# An antibody Fv against a DUF3263 protein, mutation by mutation

The target is a DUF3263 domain-containing protein, or possibly one domain of it.

Target sequence: MTDGGQAGDTGDTGGAAADATPGPLTPAEAAVLAYEGHSWPGPGAKERAIREALGLTPVSYYQLLNALMDDPRALAHAPGTVNRLRRIRAAQRARR

Starting Fv: VH: QITLKESGPTLVKPTQTLTLTCTVSGFSLTKYAVHWIRQPPGKALEWLGVINIDDMKIYNAAFMSRLTITKDNSKNQVVLTMNNMDPVDTATYYCARAGPGGYGFGYWGQGTLVTVSS VL: DIQMTQSPSSLSASVGDRVTITCKASQDIGSELAWYQQKPGKAPKLLIYDASTRATGVPDRFSGSGYGTDFTFTISSLQPEDIATYFCQQEYETPATFGQGTKLEIK

Predicted complex (target, then binder):
Amino acid sequence: MTDGGQAGDTGDTGGAAADATPGPLTPAEAAVLAYEGHSWPGPGAKERAIREALGLTPVSYYQLLNALMDDPRALAHAPGTVNRLRRIRAAQRARR
Amino acid sequence: QITLKESGPTLVKPTQTLTLTCTVSGFSLTKYAVHWIRQPPGKALEWLGVINIDDMKIYNAAFMSRLTITKDNSKNQVVLTMNNMDPVDTATYYCARAGPGGYGFGYWGQGTLVTVSS
Amino acid sequence: DIQMTQSPSSLSASVGDRVTITCKASQDIGSELAWYQQKPGKAPKLLIYDASTRATGVPDRFSGSGYGTDFTFTISSLQPEDIATYFCQQEYETPATFGQGTKLEIK
């Protein structure tokens, strides 16, 4: 998990208690999820882009990503990305 | 030739807001993140934050309540705003970019000394 | 945050001497460490990254080694132009953190 992220503003959830929305992601968390949607020509190109374009270390990037895969806030923010990553992880675990 | 240059006021009074502009040349803000780093006199460098190519910001937790980084890709400018300045914020402020391959900070501005004093 | 501790804080040596500076990380950072040179009134200059790789154009007399928590920077034969402050930086995680520096003077 990266320490370069910011504490999120969980804002007013407003209204009825029965339908609570998870709080917002930090900018760092949102950036990591967005970059999982990018197409990369190879793993070296991805790590270079993480350092150069995102300004994160690869360690911090993957720490954030791993934490986000099971985070309800991330699922709410980017359901397609999170569900895809969860399916990939589940498939990899089933093959072991 | 890759260059970065910081500009803005050199003297700020306590409680005031500091605004510094980093003007870049020789690379595109659509392709490289830009970092802000400061150095209090006689002390270690402190990383403040970064703005990435998608306009997303990551701040050092120690400063994040007072810090905003924005940019204008077409003007080649990255702007640091720091609220509620205090004499302990007296430092040389640098903007910087990752070196080739993304390792380390390979390109730095010359820095600008900001003194906070009343 | 990962703390970086350098020693010594200052050092005086003669031209031609071998100079060694150490940097200790508060946790295992693998090889993710950079070394910088900073001359008075100037921005830092990257010398070494990934613990031991010289940046382009850096003279062979500058070298780095180490892994994990303990790192060493060496100037094999000190030259007059090497008067500067030298410091390390971990590149393992964000935020980047820096050693406090070693001021090198020539006798």

The site spans helical residues around Ala28, from Glu47 to Leu54 and around Ser60, along with the Gly55–Thr57 loop and the target's N-terminal stretch. Antibody residues are marked HC (heavy chain) or LC (light chain), and unmarked residues belong to the target. Numbering is sequential along each chain. Every structure and binding outcome here is a prediction, with no experimental measurement behind it.

## The loops around Glu52 and Thr57

Trial 1 makes HC Tyr32Asn and HC Gly102Lys. The tyrosine rests against Glu52, and the glycine backbone hydrogen-bonds to the same residue. Together, the mutations severely compromise predicted affinity. No reliable pose emerges, so disruption around Glu52 is only a guess.

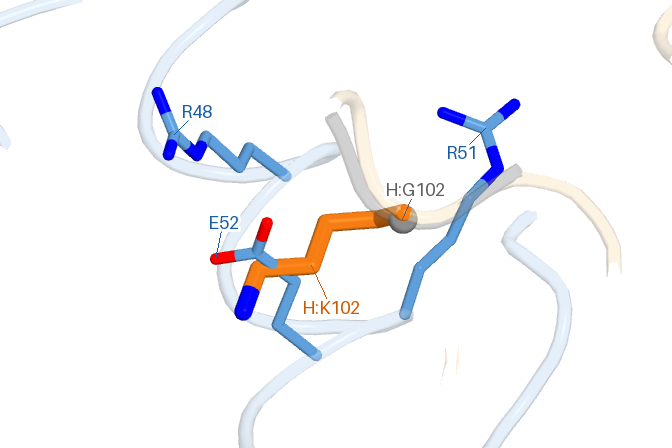
HC Gly102Lys, laid onto the parent pose near Arg48, Arg51 and Glu52, with the old residue gray, the new one orange and the target blue. Only one of the repeated predictions is pictured each time, with dashes for its possible hydrogen bonds; the discussion ignores those that don't recur across predictions.

Trial 2 makes LC Glu32Lys and LC Pro95Gln, at positions with no steady target contact. In modelled binding, the advantage goes to the variant, which becomes the parent sequence. Neither new residue settles on the target, so the effect may be indirect: HC Tyr103 gains a hydrogen bond to Arg51 and LC Thr94 to Ser60, while HC Met56 leaves Ala31.

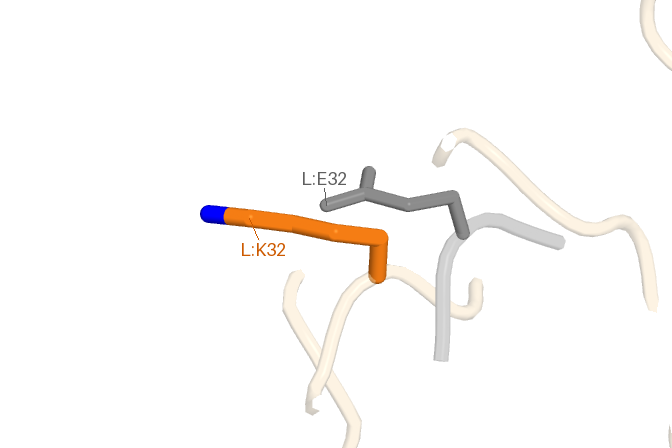
LC Glu32Lys, with no target residue close enough to draw.

Trial 3 pairs HC Tyr103Arg with LC Thr94Ile. The tyrosine lies against Arg51 and bonds to it, while the threonine touches Leu56 and hydrogen-bonds to Thr57 and Ser60. The variant is predicted to bind far more weakly and cannot be placed with confidence. Isoleucine's lack of a hydroxyl may contribute.

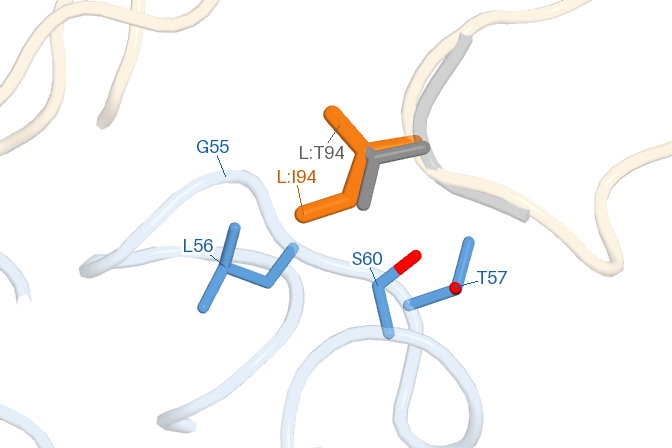
LC Thr94Ile, laid onto the parent pose by Leu56, Thr57 and Ser60.

Trial 4 combines HC Lys57Thr, at a position without steady contact, and HC Gly102Arg, where the backbone bonds to Glu52. Relative to the parent sequence, computed binding deteriorates sharply. The pose is uncertain, but a long side chain may not fit where glycine sits.

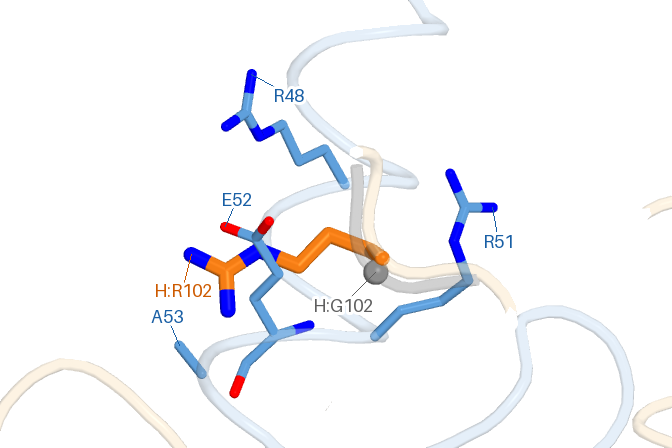
HC Gly102Arg, laid onto the parent pose near Arg48, Arg51 and Glu52.

Trial 5 makes HC Gly101Tyr and HC Gly102Trp. Both glycine backbones bond to Glu52, and the first also to Arg51. The pair greatly reduces predicted affinity. The pose shifts, the tyrosine only grazes Glu52 and the tryptophan finds no lasting partner, suggesting that the loop can no longer approach the helix closely.

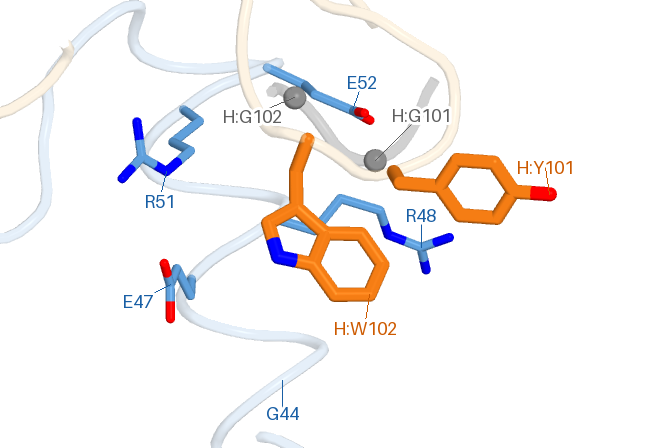
HC Gly101Tyr and HC Gly102Trp with Glu47, Arg48, Arg51 and Glu52.

## The Ala31 patch, the N-terminus and Glu47

Trial 6 makes HC Ile53Val and HC Asp54Tyr. The isoleucine contacts Ala53 and shares a backbone hydrogen bond with it, while the aspartate just brushes Ala31 and Leu54. Predicted binding favors the variant, now the parent sequence. Valine keeps the Ala53 contacts, and tyrosine lies against Ala31, Tyr35 and Leu54. A ring probably suits this nonpolar patch better than a charge does, although HC Tyr103 loses its Arg51 hydrogen bond.

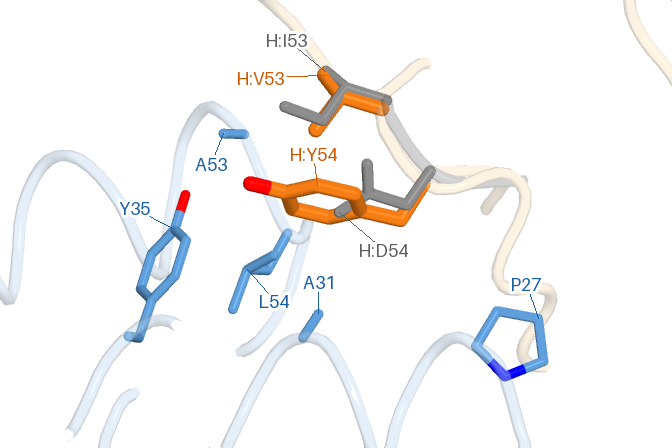
HC Asp54Tyr and HC Ile53Val with Ala31, Tyr35, Ala53 and Leu54.

Trial 7 makes HC Ala98Leu and LC Glu93Asp. The alanine scarcely reaches Arg51, and the glutamate skims Thr57 and Ser60. The variant is expected to bind tighter and becomes the parent sequence. Leucine meets Arg51 and Glu52, plausibly filling a gap. Aspartate nestles against Thr2 and Asp3 and hydrogen-bonds to the backbone of Asp3 and Gly4, despite Asp3's like charge. Elsewhere, Glu47 gains a salt bridge with LC Lys32 and a hydrogen bond with HC Tyr103.

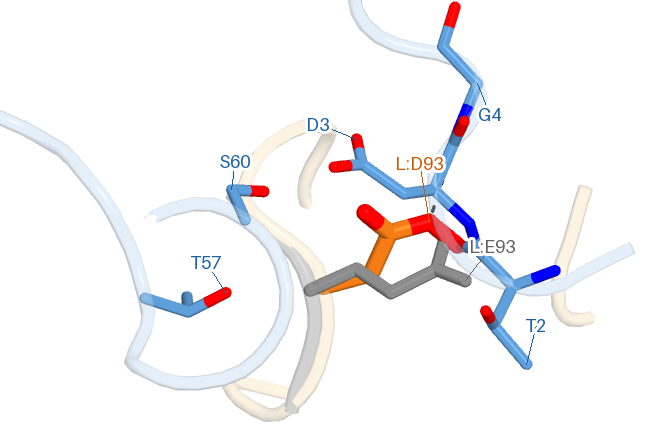
LC Glu93Asp near Thr2, Asp3 and Gly4, with the old binder laid onto the new pose.

Trial 8 makes LC Gln27Thr and LC Lys32Tyr. The glutamine has no steady contact, while the lysine pairs with Glu47 close to the positive Arg51. The mutations compromise modelled affinity. Neither replacement engages the target, so the missing salt bridge is the likely cost.

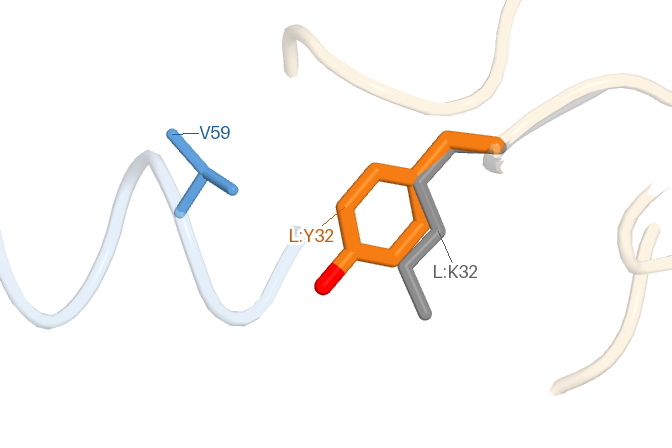
LC Lys32Tyr near Val59, with the old binder laid onto the new pose.

## CDR-L3 and the heavy-chain loops

Trial 9 makes LC Asp93Leu and LC Thr94Phe, replacing residues that hydrogen-bond to the N-terminal stretch and to Thr57 and Ser60, respectively. Predicted binding deteriorates greatly. Leucine makes only glancing contact, and phenylalanine leans on Asp3 and Leu56 without hydrogen bonds. Nonpolar bulk seems a poor substitute for this polar network.

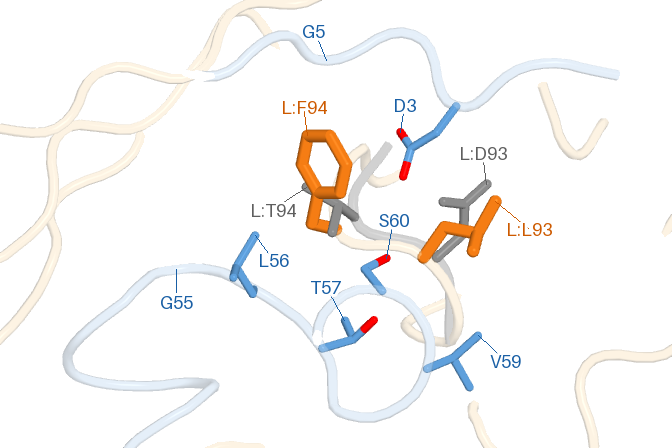
LC Thr94Phe and LC Asp93Leu with Asp3, Leu56, Thr57 and Ser60.

Trial 10 makes HC Tyr54Asn and LC Asp93Ser. The tyrosine now covers Pro27, Ala28, Ala31 and Leu54, and the aspartate holds Thr2 through Gly4. Computed binding gives the advantage to the parent sequence. Asparagine reaches only Pro27 and serine lets go of the N-terminus, so either loss could contribute.

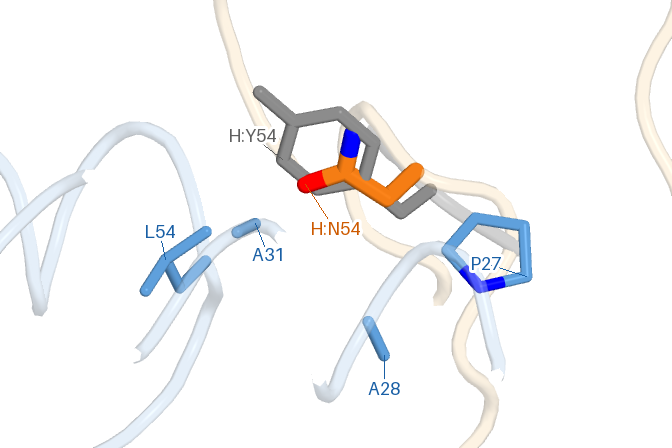
HC Tyr54Asn with Pro27, Ala28, Ala31 and Leu54.

Trial 11 makes HC Gly101Tyr and LC Tyr92Phe. The glycine now only skims Arg48 and Glu52, while LC Tyr92 touches Val59 and bonds through its backbone to Thr57. Variant and parent sequence are predicted to bind about equally, and the parent stays. The contacts persist, so the light-chain hydroxyl looks dispensable. Tolerance at HC 101 also points to the tryptophan as the problem in trial 5, though the parent differs.

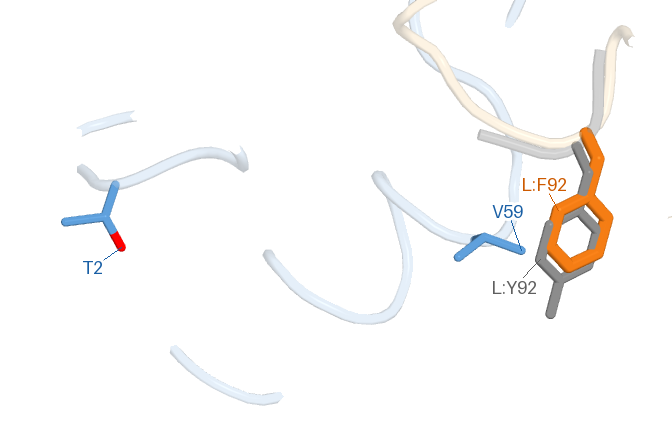
LC Tyr92Phe with Thr2 and Val59.

Trial 12 makes HC Ala33Tyr and LC Thr94Val. The alanine bonds backbone to backbone with Glu52, and the threonine engages Leu56, Thr57 and Ser60. Modelled binding falls steeply, leaving no trustworthy pose. Tyrosine may crowd the helix, while valine keeps threonine's shape but lacks its hydroxyl.

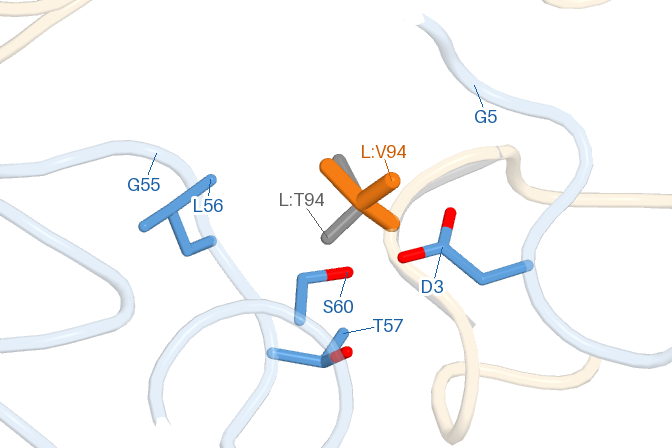
LC Thr94Val, laid onto the parent pose by Leu56, Thr57 and Ser60.

Trial 13 makes HC Lys57Gln and HC Ile58Val. The lysine backbone now pairs with that of Gly8, and the isoleucine rests on Leu56. The mutations leave predicted affinity about the same and are not kept. The Gly8 bond disappears and valine hardly reaches Leu56, but HC Met56 picks up Leu56, perhaps compensating.

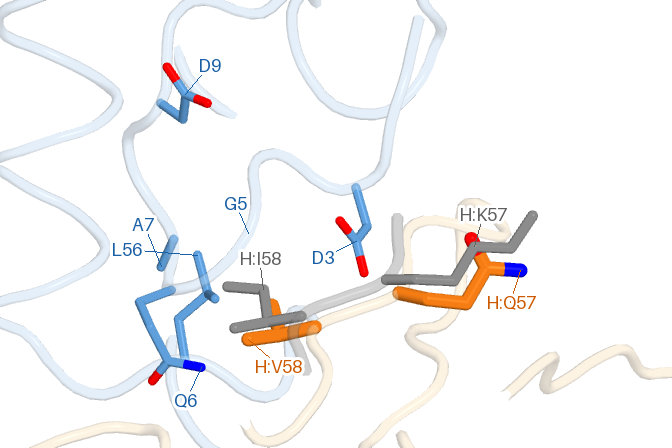
HC Ile58Val and HC Lys57Gln with Gln6, Ala7, Asp9 and Leu56.

## Along the Glu47–Leu54 helix

Trial 14 combines HC Ala33Tyr and HC Gly102Gln, both at residues whose backbones bond to Glu52. In computed binding, the parent sequence has a large advantage. The variant has no dependable pose, possibly because larger side chains keep these backbones away from the helix.

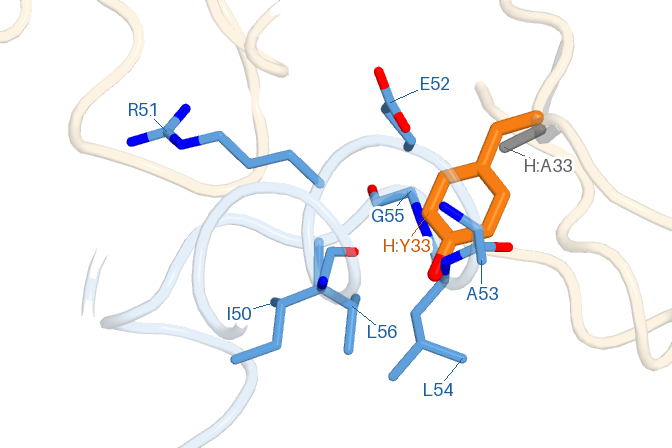
HC Ala33Tyr, laid onto the parent pose beside Ile50 through Leu56.

Trial 15 makes HC Tyr103Arg and LC Asp93Ser. The tyrosine bonds to Glu47 and lies against it and Arg51, and the aspartate holds the N-terminal stretch. The variant is expected to bind about as well as the parent sequence, which stays. Arginine forms a salt bridge with Glu47 and still touches Arg51 despite their like charges, while serine merely brushes Thr57. Either the N-terminal contacts matter little or the bridge offsets their loss. This also casts suspicion on LC Thr94Ile in trial 3.

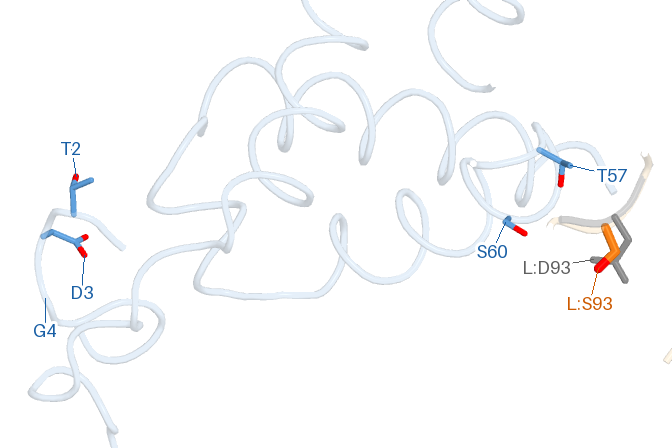
LC Asp93Ser with Thr2, Asp3, Gly4 and Thr57.

## CDR-H2 and the Pro27–Ala31 surface

Trial 16 makes HC Tyr54Trp, on the nonpolar patch, and LC Thr94Arg, at the contact with Leu56, Thr57 and Ser60. Predicted binding deteriorates markedly. Tryptophan keeps Pro27, Ala28 and Ala31 but misses Leu54. Arginine only rests on Ser60, and the loss of threonine's hydrogen bonds is probably the larger cost.

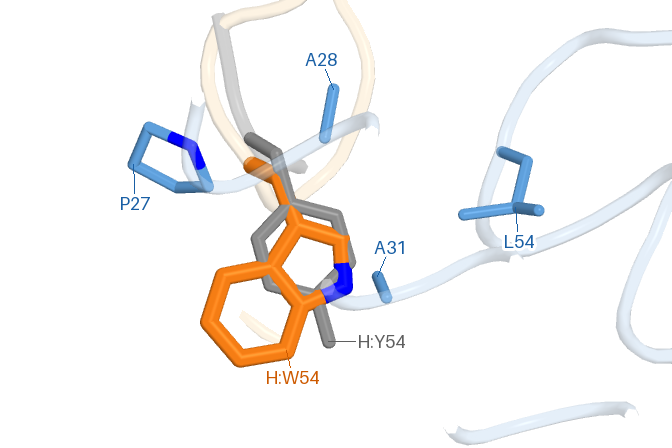
HC Tyr54Trp with Pro27, Ala28, Ala31 and Leu54.

Trial 17 makes HC Tyr54Ile on the same patch and HC Gly102Glu at the backbone bond to Glu52. The pair lowers modelled affinity. In a shifted pose, isoleucine retains only Ala31, glutamate hardly meets Glu52, and the LC Lys32 salt bridge breaks. Reduced coverage and repulsion from Glu52 may both contribute.

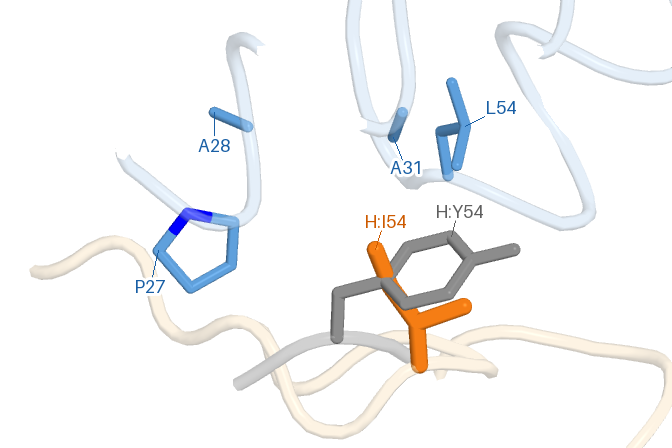
HC Tyr54Ile with Pro27, Ala28, Ala31 and Leu54.

Trial 18 makes HC Tyr54Asp, removing the ring from the patch, and HC Gly101Asp, where glycine skims Arg48 and Glu52. Predicted binding favors the parent sequence. The pose moves, both aspartates make only faint contact, and HC Tyr103 loses Glu47. Uncovering the nonpolar patch is a likely cause.

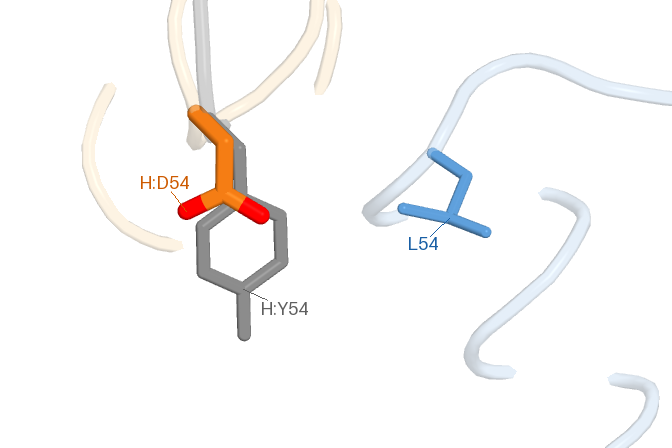
HC Tyr54Asp near Leu54, with the old binder laid onto the new pose.

## What this target wants

The best design comes from trial 7 and is predicted to bind far better than the start. It carries HC Ile53Val, HC Asp54Tyr, HC Ala98Leu, LC Glu32Lys, LC Glu93Asp and LC Pro95Gln.

Final Fv: VH: QITLKESGPTLVKPTQTLTLTCTVSGFSLTKYAVHWIRQPPGKALEWLGVINVYDMKIYNAAFMSRLTITKDNSKNQVVLTMNNMDPVDTATYYCARLGPGGYGFGYWGQGTLVTVSS VL: DIQMTQSPSSLSASVGDRVTITCKASQDIGSKLAWYQQKPGKAPKLLIYDASTRATGVPDRFSGSGYGTDFTFTISSLQPEDIATYFCQQEYDTQATFGQGTKLEIK

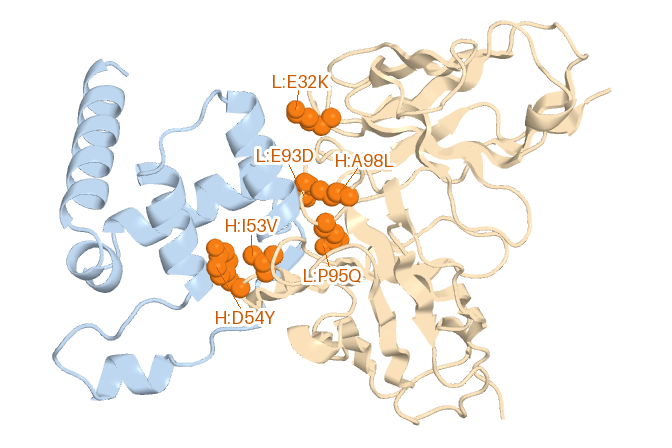
The final complex, with the target pale blue, the binder pale orange and side chains that differ from the start as orange spheres.

Because the mutations come in pairs, individual roles remain inferences. At the center of the site, the predictions favor small residues, HC Ala33 and HC Gly102, whose backbones reach Glu52, along with the compact, polar LC Thr94 bonding to Thr57 and Ser60. Around these, they favor tyrosine at HC 54 over the nonpolar patch, leucine at HC 98 against Arg51 and Glu52, and lysine at LC 32 facing Glu47. Aspartate at LC 93 reaches the target's N-terminus but may be replaceable, and HC 57, HC 58, HC 101, HC 103 and LC 92 each tolerate some change.

The predictions argue against enlarging HC 33 or HC 102, putting a nonpolar or bulky residue at LC 94, giving up the ring at HC 54, or removing the positive charge at LC 32.